# Mutating a minibinder against a Cellulomonas methyltransferase

The target was methylated-DNA--protein-cysteine methyltransferase from Cellulomonas.

Target sequence: MSGMGSGMGSGMGTRRHTVVPSPIGPLSVGVVDDDEGAAVTHVRMTRSDDRASDPFADLTSTRVVPDDHPLLREAVRQLEAYLAGGLRDFDLPLRPQGSAFQLRVWDGLRRIPYGTTTTYGALAAAVGLDPRTSSRAVGAANGANRLAIVVPCHRVVGADGTLTGFAAGVDRKRALLDLESAAVTATLF

Starting minibinder: MSEERQKEVQKAAEELARESEGVDPREFMRRLGELFISMGVEESTVDVEFQGMPLRTRYRARRRQ

Here is the predicted structure of the unmutated complex.
Amino acid sequence: MSGMGSGMGSGMGTRRHTVVPSPIGPLSVGVVDDDEGAAVTHVRMTRSDDRASDPFADLTSTRVVPDDHPLLREAVRQLEAYLAGGLRDFDLPLRPQGSAFQLRVWDGLRRIPYGTTTTYGALAAAVGLDPRTSSRAVGAANGANRLAIVVPCHRVVGADGTLTGFAAGVDRKRALLDLESAAVTATLF
Amino acid sequence: MSEERQKEVQKAAEELARESEGVDPREFMRRLGELFISMGVEESTVDVEFQGMPLRTRYRARRRQ
Repeated sequence: MSGMGSGMGSGMGTRRHTVVPSPIGPLSVGVVDDDEGAAVTHVRMTRSDDRASDPFADLTSTRVVPDDHPLLREAVRQLEAYLAGGLRDFDLPLRPQGSAFQLRVWDGLRRIPYGTTTTYGALAAAVGLDPRTSSRAVGAANGANRLAIVVPCHRVVGADGTLTGFAAGVDRKRALLDLESAAVTATLF
Repeated sequence: MSEERQKEVQKAAEELARESEGVDPREFMRRLGELFISMGVEESTVDVEFQGMPLRTRYRARRRQ
């Protein structure tokens, strides 16, 4: 036992998640606490093809209620405000995990303003890729987004306006886009 | 809205987007809303290029209470 077994964690990388109801189905929100601080690591909707009895059973983080963690409480508050039409821009520390290519695409998504859409080809071009050869790969990275809603993968559509490429399904993508297009920017006097 | 009026709105939105280079997205969307108000637009869809990205914006005015 001399020196062995001391490799147990010092509390670094503590991960928690909460599952909350929403108008678009249950959402899981995850956070990590480590020496660099707290950050949101996922916002997940159920997938359109999800057949599991607990669609979030694969999560290894500790399931808690939002009030058990200040960042979870704040993230849930912002998500609820957004879904009610009262919040347009999120202010949360984010730490998504992904490949360099995925992170590049997800950074591009963050540039798409509330109430707007762009295409997969346009997104490819915006992140410095050739639209003719990269749109399919960009679509795959878009669908792999760890931070649904907060990183707005729902704002990317096909060139003909089709709503494919959203893991949560067409109906939820349409609901999010309808929510954002119903928002107004000013009062008519 | 007439086709000619829609073209005027589209052109004004394009001009605004060009003038808004370096402006953060929230401020750009606020300015775009103000532009639509100043032009009397109640509902329109415009396509603009903002910070190198083509965006489609669907605007609808809200009546004052």

All structures and binding effects described here were predicted by computation, not measured in a laboratory.

## L16V and F50W

Neither L16, in the binder's first helix, nor F50, in its first strand, touched the target steadily. The candidate with L16V and F50W was a better predicted binder and became the parent sequence. V16 made no steady contact either, but W50 packed on target P113. Aromatic rings stack well on proline, so the larger indole plausibly helped, though it was not tested alone.

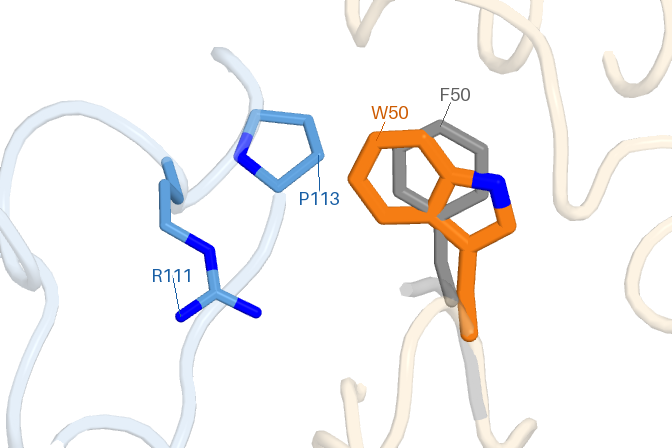
F50W near target R111 and P113, with the old side chain gray, the new one orange and target residues blue. Each close-up shows one of several predicted models, with close polar atoms joined by dashes; only those that persist from model to model count as bonds in the text.

## P25W, P54H and R56S

Binder P25, in the second helix, rested on target P113. In the second strand, P54 packed on target A122 and hydrogen-bonded to T118 through its backbone, while R56 paired backbones with T117. Together these mutations ranked lower. The hydrogen bonds survived and W25 reached P113 and T116, but H54 missed A122 and binder M29 lost P113, suggesting that tryptophan crowded its neighbor.

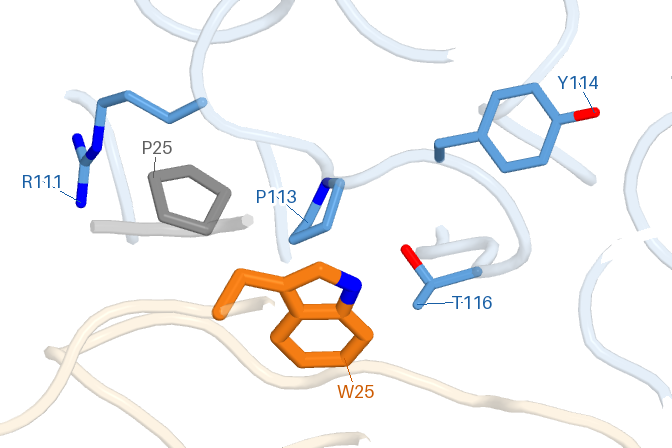
P25W with target R111, P113, Y114 and T116.

## P54A, T57V and R58P

Along the second strand, P54 lay against target A122, T57 packed on T116 and hydrogen-bonded to G115, and R58 grazed G115 and S181. This candidate was predicted to stabilize the complex and was carried forward. A54 kept its backbone bond to T118 and V57 still packed on T116, while binder Y59 gained target A186. P58 made little contact, so any benefit from it may have come from stiffening the backbone.

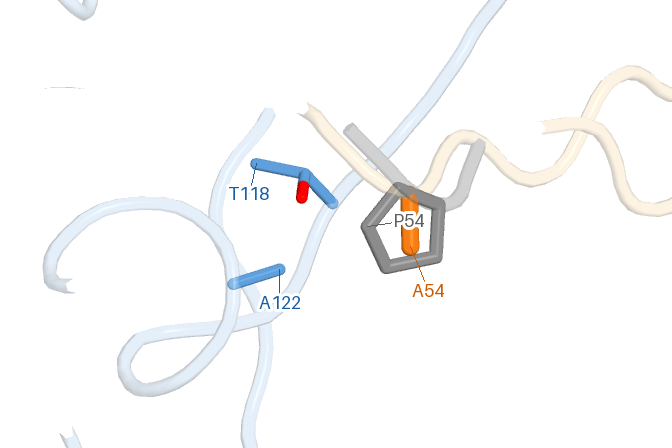
P54A beside target T118 and A122.

## I37V, L55T and R62V

Binder I37, in the second helix, packed on target A186, and L55, in the second strand, on P113. Loop residue R62 now hydrogen-bonded to target A182, A183 and T185. The triple mutant was a poorer predicted binder. V37 lost A186, T55 traded P113 for T116, and V62 could not supply arginine's hydrogen bonds. Any of these shorter side chains could have been responsible.

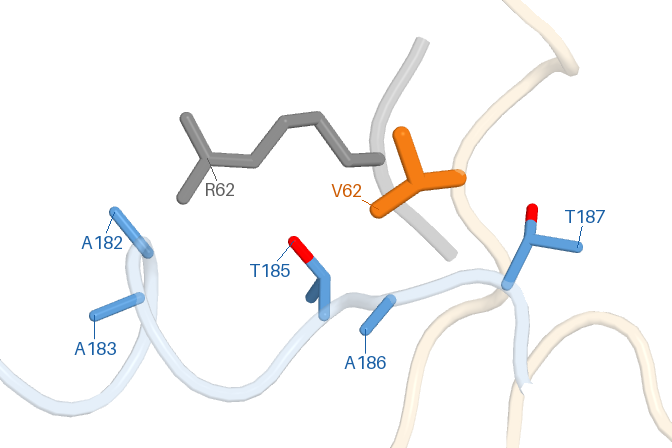
R62V with target A182, A183, T185, A186 and T187.

## Y59P and R60K

In the second strand, Y59 packed on target A186 and R60 brushed V184 and T185. Mutating both was predicted to destabilize the complex severely. P59 had no steady contact, K60 only skimmed L188, and binder I37 also lost A186. Proline removed an aromatic ring and a backbone NH, and may have distorted the strand.

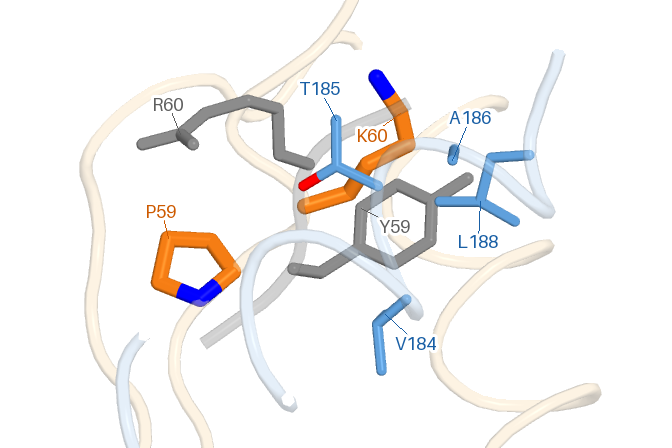
Y59P and R60K near target V184, T185, A186 and L188.

## P58L and R62A

Binder P58 lightly touched target G115 and T116, while R62 hydrogen-bonded to A182, A183 and T185. This candidate ranked below the parent sequence. L58 paired backbones with G115 and packed on S181, but A62 scarcely reached T185 and binder Y59 lost A186. The gains apparently failed to repay the loss of arginine's bonds or proline's rigidity.

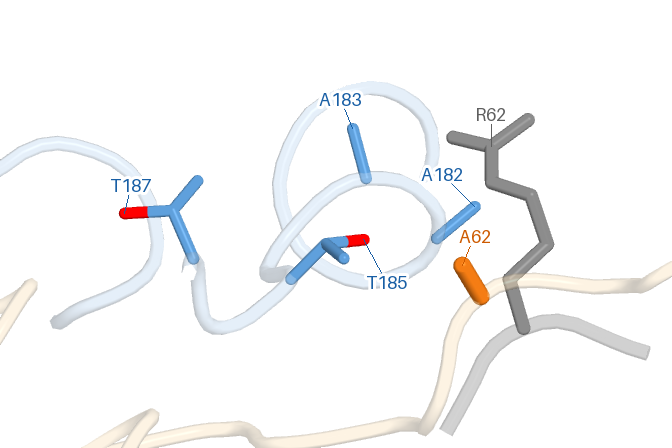
R62A with target A182, A183, T185 and T187.

## G33E

G33, in the binder's second helix, had no steady target contact. Glutamate there gave a better predicted binder, which became the parent sequence. E33 formed a salt bridge with target R88, probably the main benefit, although glutamate also suits a helix better than glycine. The gain came despite binder I37 and Y59 leaving A186, and R62 no longer packing on T185.

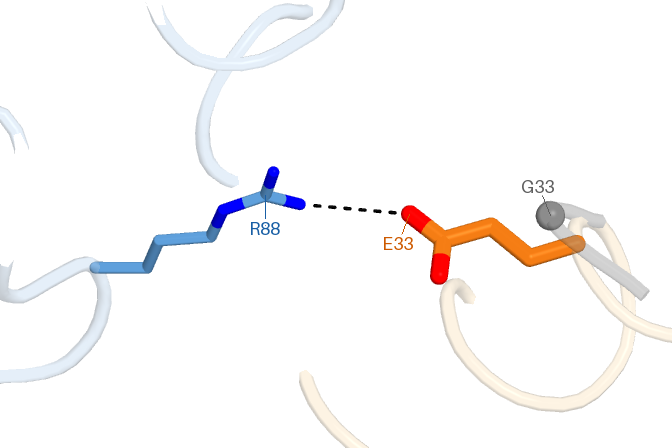
G33E and target R88.

## L55I and P58L

Binder L55 packed on target P113, and P58 sat loosely by G115 and T116. The pair of mutations ranked far lower. I55 touched both P113 and T116, and L58 bonded to the G115 backbone, but the binder shifted and its P25 lost target R111. Isoleucine's branching near the backbone, or the missing proline, may have upset how the strand sat.

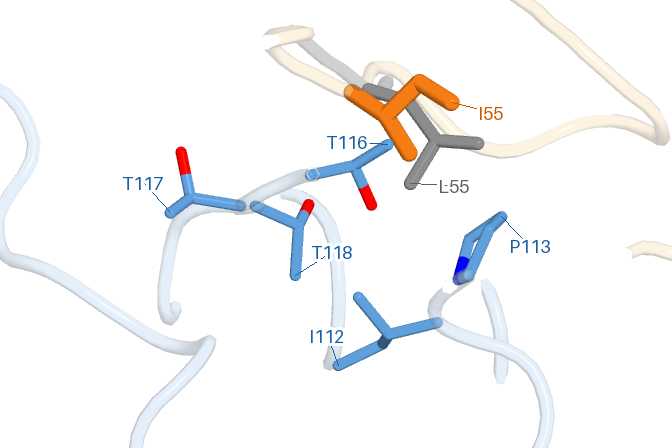
L55I among target I112, P113, T116, T117 and T118.

## A54F and R56N

Binder A54 and R56 held target T118 and T117, respectively, through backbone hydrogen bonds. Replacing them was predicted to destabilize the complex. Both bonds persisted and the phenyl ring found no steady packing partner, so the contacts did not explain the decline.

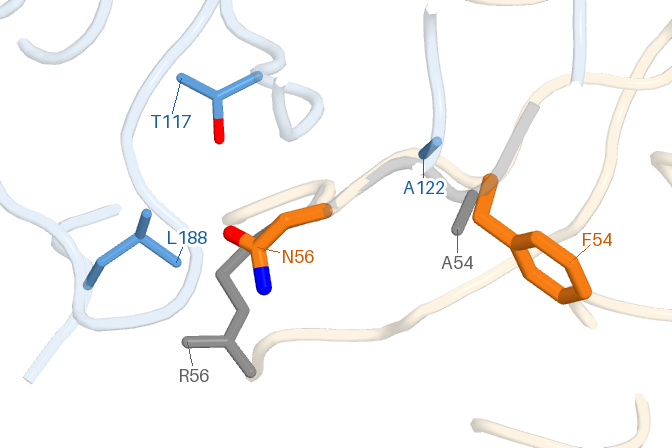
A54F and R56N with target T117, A122 and L188.

## S44A, W50F and A54P

In the binder's first strand, S44 had no steady contact and W50 packed on target P113; in the second, A54 bonded to T118. The candidate was a much poorer predicted binder. A44 stayed uninvolved and P54 regained A122, but F50 hardly reached P113. That fitted a role for the larger ring, although the returning proline could also have been costly.

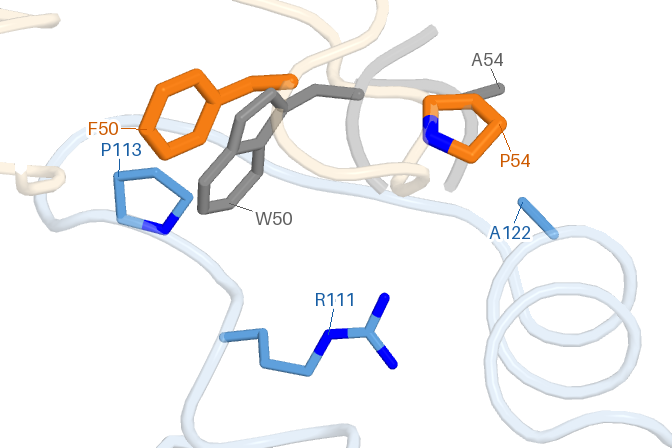
W50F and A54P near target R111, P113 and A122.

## M29W, P58T and R62H

Binder M29, in the second helix, packed on target P113 and T116. P58 grazed G115 and T116, and R62 lay near the like-charged target R88. These mutations ranked far below the parent sequence. T58 contacted G115 and S181, and H62 packed on T185, but W29 moved to R88 and Y114. The binder shifted and its Q51 lost a backbone hydrogen bond to target R111. The rigid indole probably did not fit where flexible methionine had.

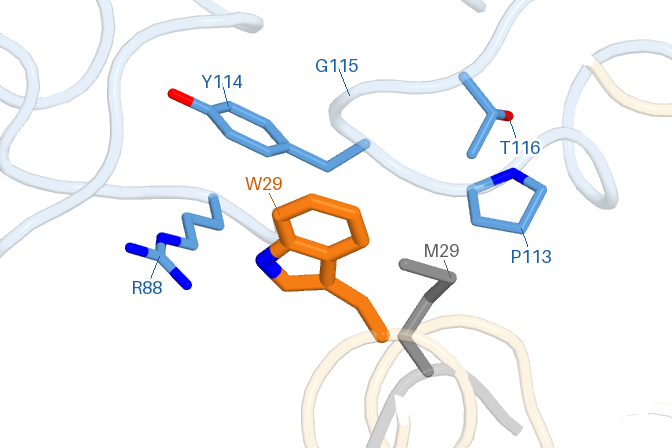
M29W with target R88, P113, Y114, G115 and T116.

## P58R

P58 made only glancing contact with target G115 and T116. Restoring the original arginine alone gave a poorer predicted binder. Yet R58 paired backbones with G115 and packed on S181, and binder R62 moved away from target R88. Proline was therefore preferred despite touching less, perhaps because it restrained the strand.

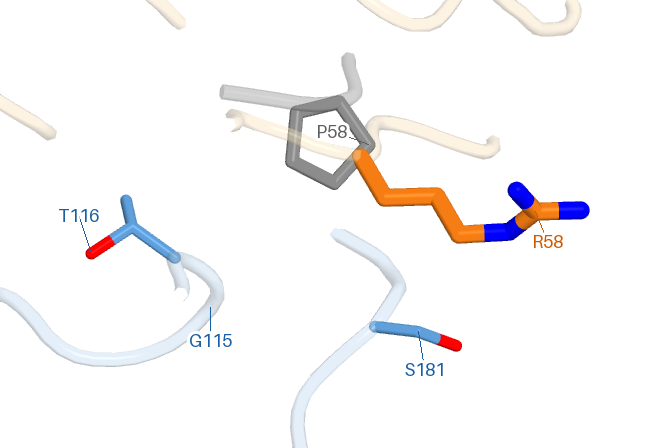
P58R beside target G115, T116 and S181.

## P58V and R63L

Binder P58 skimmed target G115 and T116, and loop residue R63 brushed T187, L188 and F189. This candidate ranked far lower. It could not be placed reliably on the target, so no new contacts could be read. Losing proline again may have contributed.

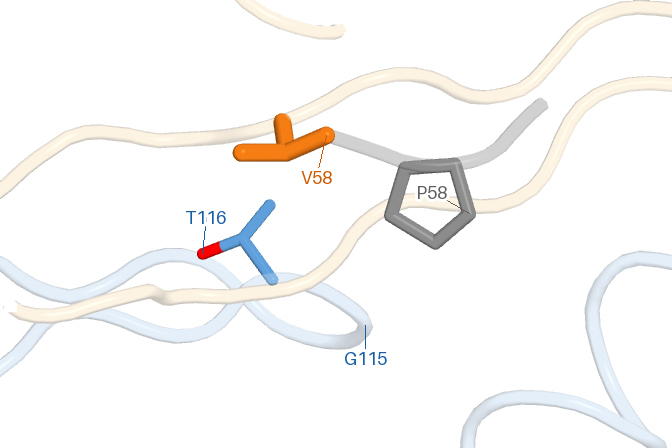
P58V, laid onto the parent sequence's pose, near target G115 and T116.

## R26Y, A54P and R63Q

R26, in the binder's second helix, formed a salt bridge with target D89. A54 bonded to T118, and R63 lightly touched the target's C-terminal residues. The combination was predicted to destabilize the complex greatly. Y26 packed on R88 and D89 but had no charge to offer, P54 regained A122, and Q63 just grazed T187. The lost salt bridge was a plausible cause, though not an isolated one.

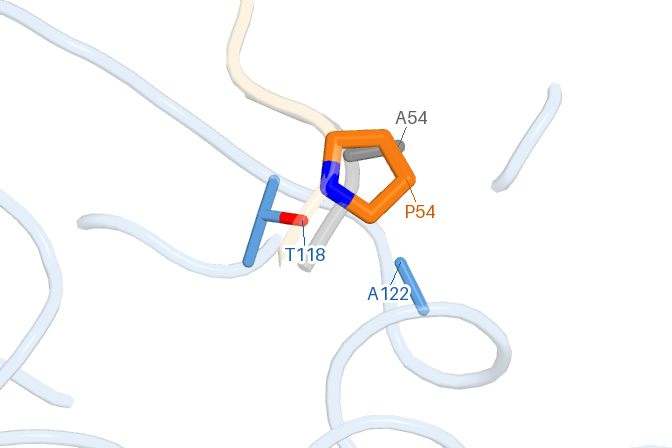
A54P with target T118 and A122.

## F28S, E33R and R60E

Binder F28, in the second helix, brushed target P113, E33 paired with R88, and R60 packed on T185. The result was a far poorer predicted binder, with no dependable placement on the target. Arginine at 33 would be expected to repel R88, and removing the F28 ring may have loosened the binder's fold.

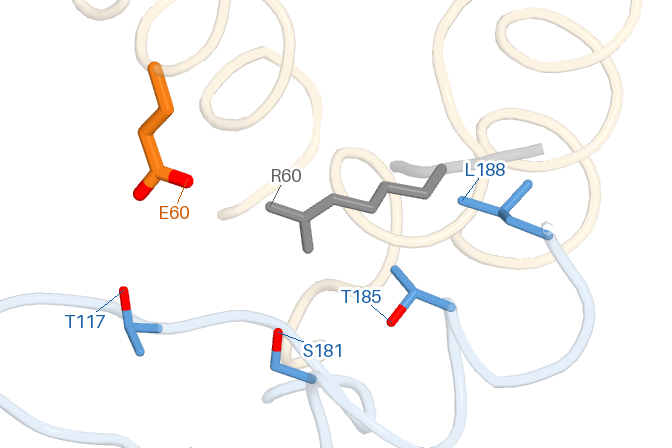
R60E, laid onto the parent sequence's pose, with target T117, S181, T185 and L188.

## The resulting design

The best design carried L16V, G33E, F50W, P54A, T57V and R58P. It ranked far higher than the start, with a confidently predicted interface.

Final sequence: MSEERQKEVQKAAEEVARESEGVDPREFMRRLEELFISMGVEESTVDVEWQGMALRVPYRARRRQ

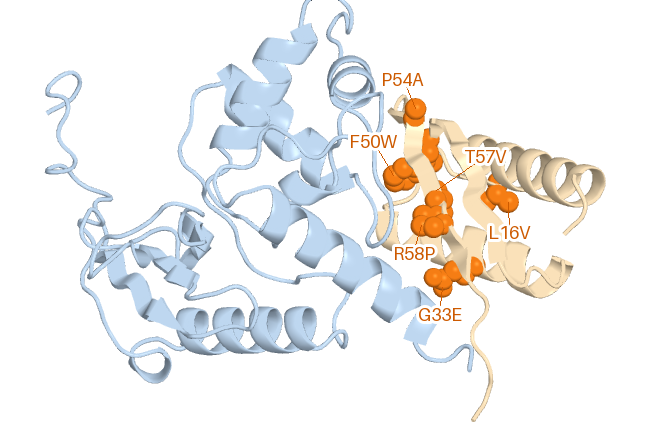
The final complex, with the target pale blue, the binder pale orange and the mutated side chains as orange spheres.

## What this target wants from a binder

The predictions favored nonpolar cover for target P113 and T116, supplied by binder P25, M29, W50, L55 and V57, with M53 packing against R111, I112, T118, A122 and A126. Backbone hydrogen bonds from binder Q51, A54 and R56 held target R111, T118 and T117. Two complementary charges completed the site: binder R26 opposite target D89, and E33 opposite R88.

The calculations also preferred proline at 58 and, less certainly, alanine at 54. They argued against tryptophan at 25 or 29, proline at 59, and removing either salt bridge, although these mutations were only tested alongside others. Extra contacts alone did not ensure a better predicted binder, especially when the binder shifted on the target.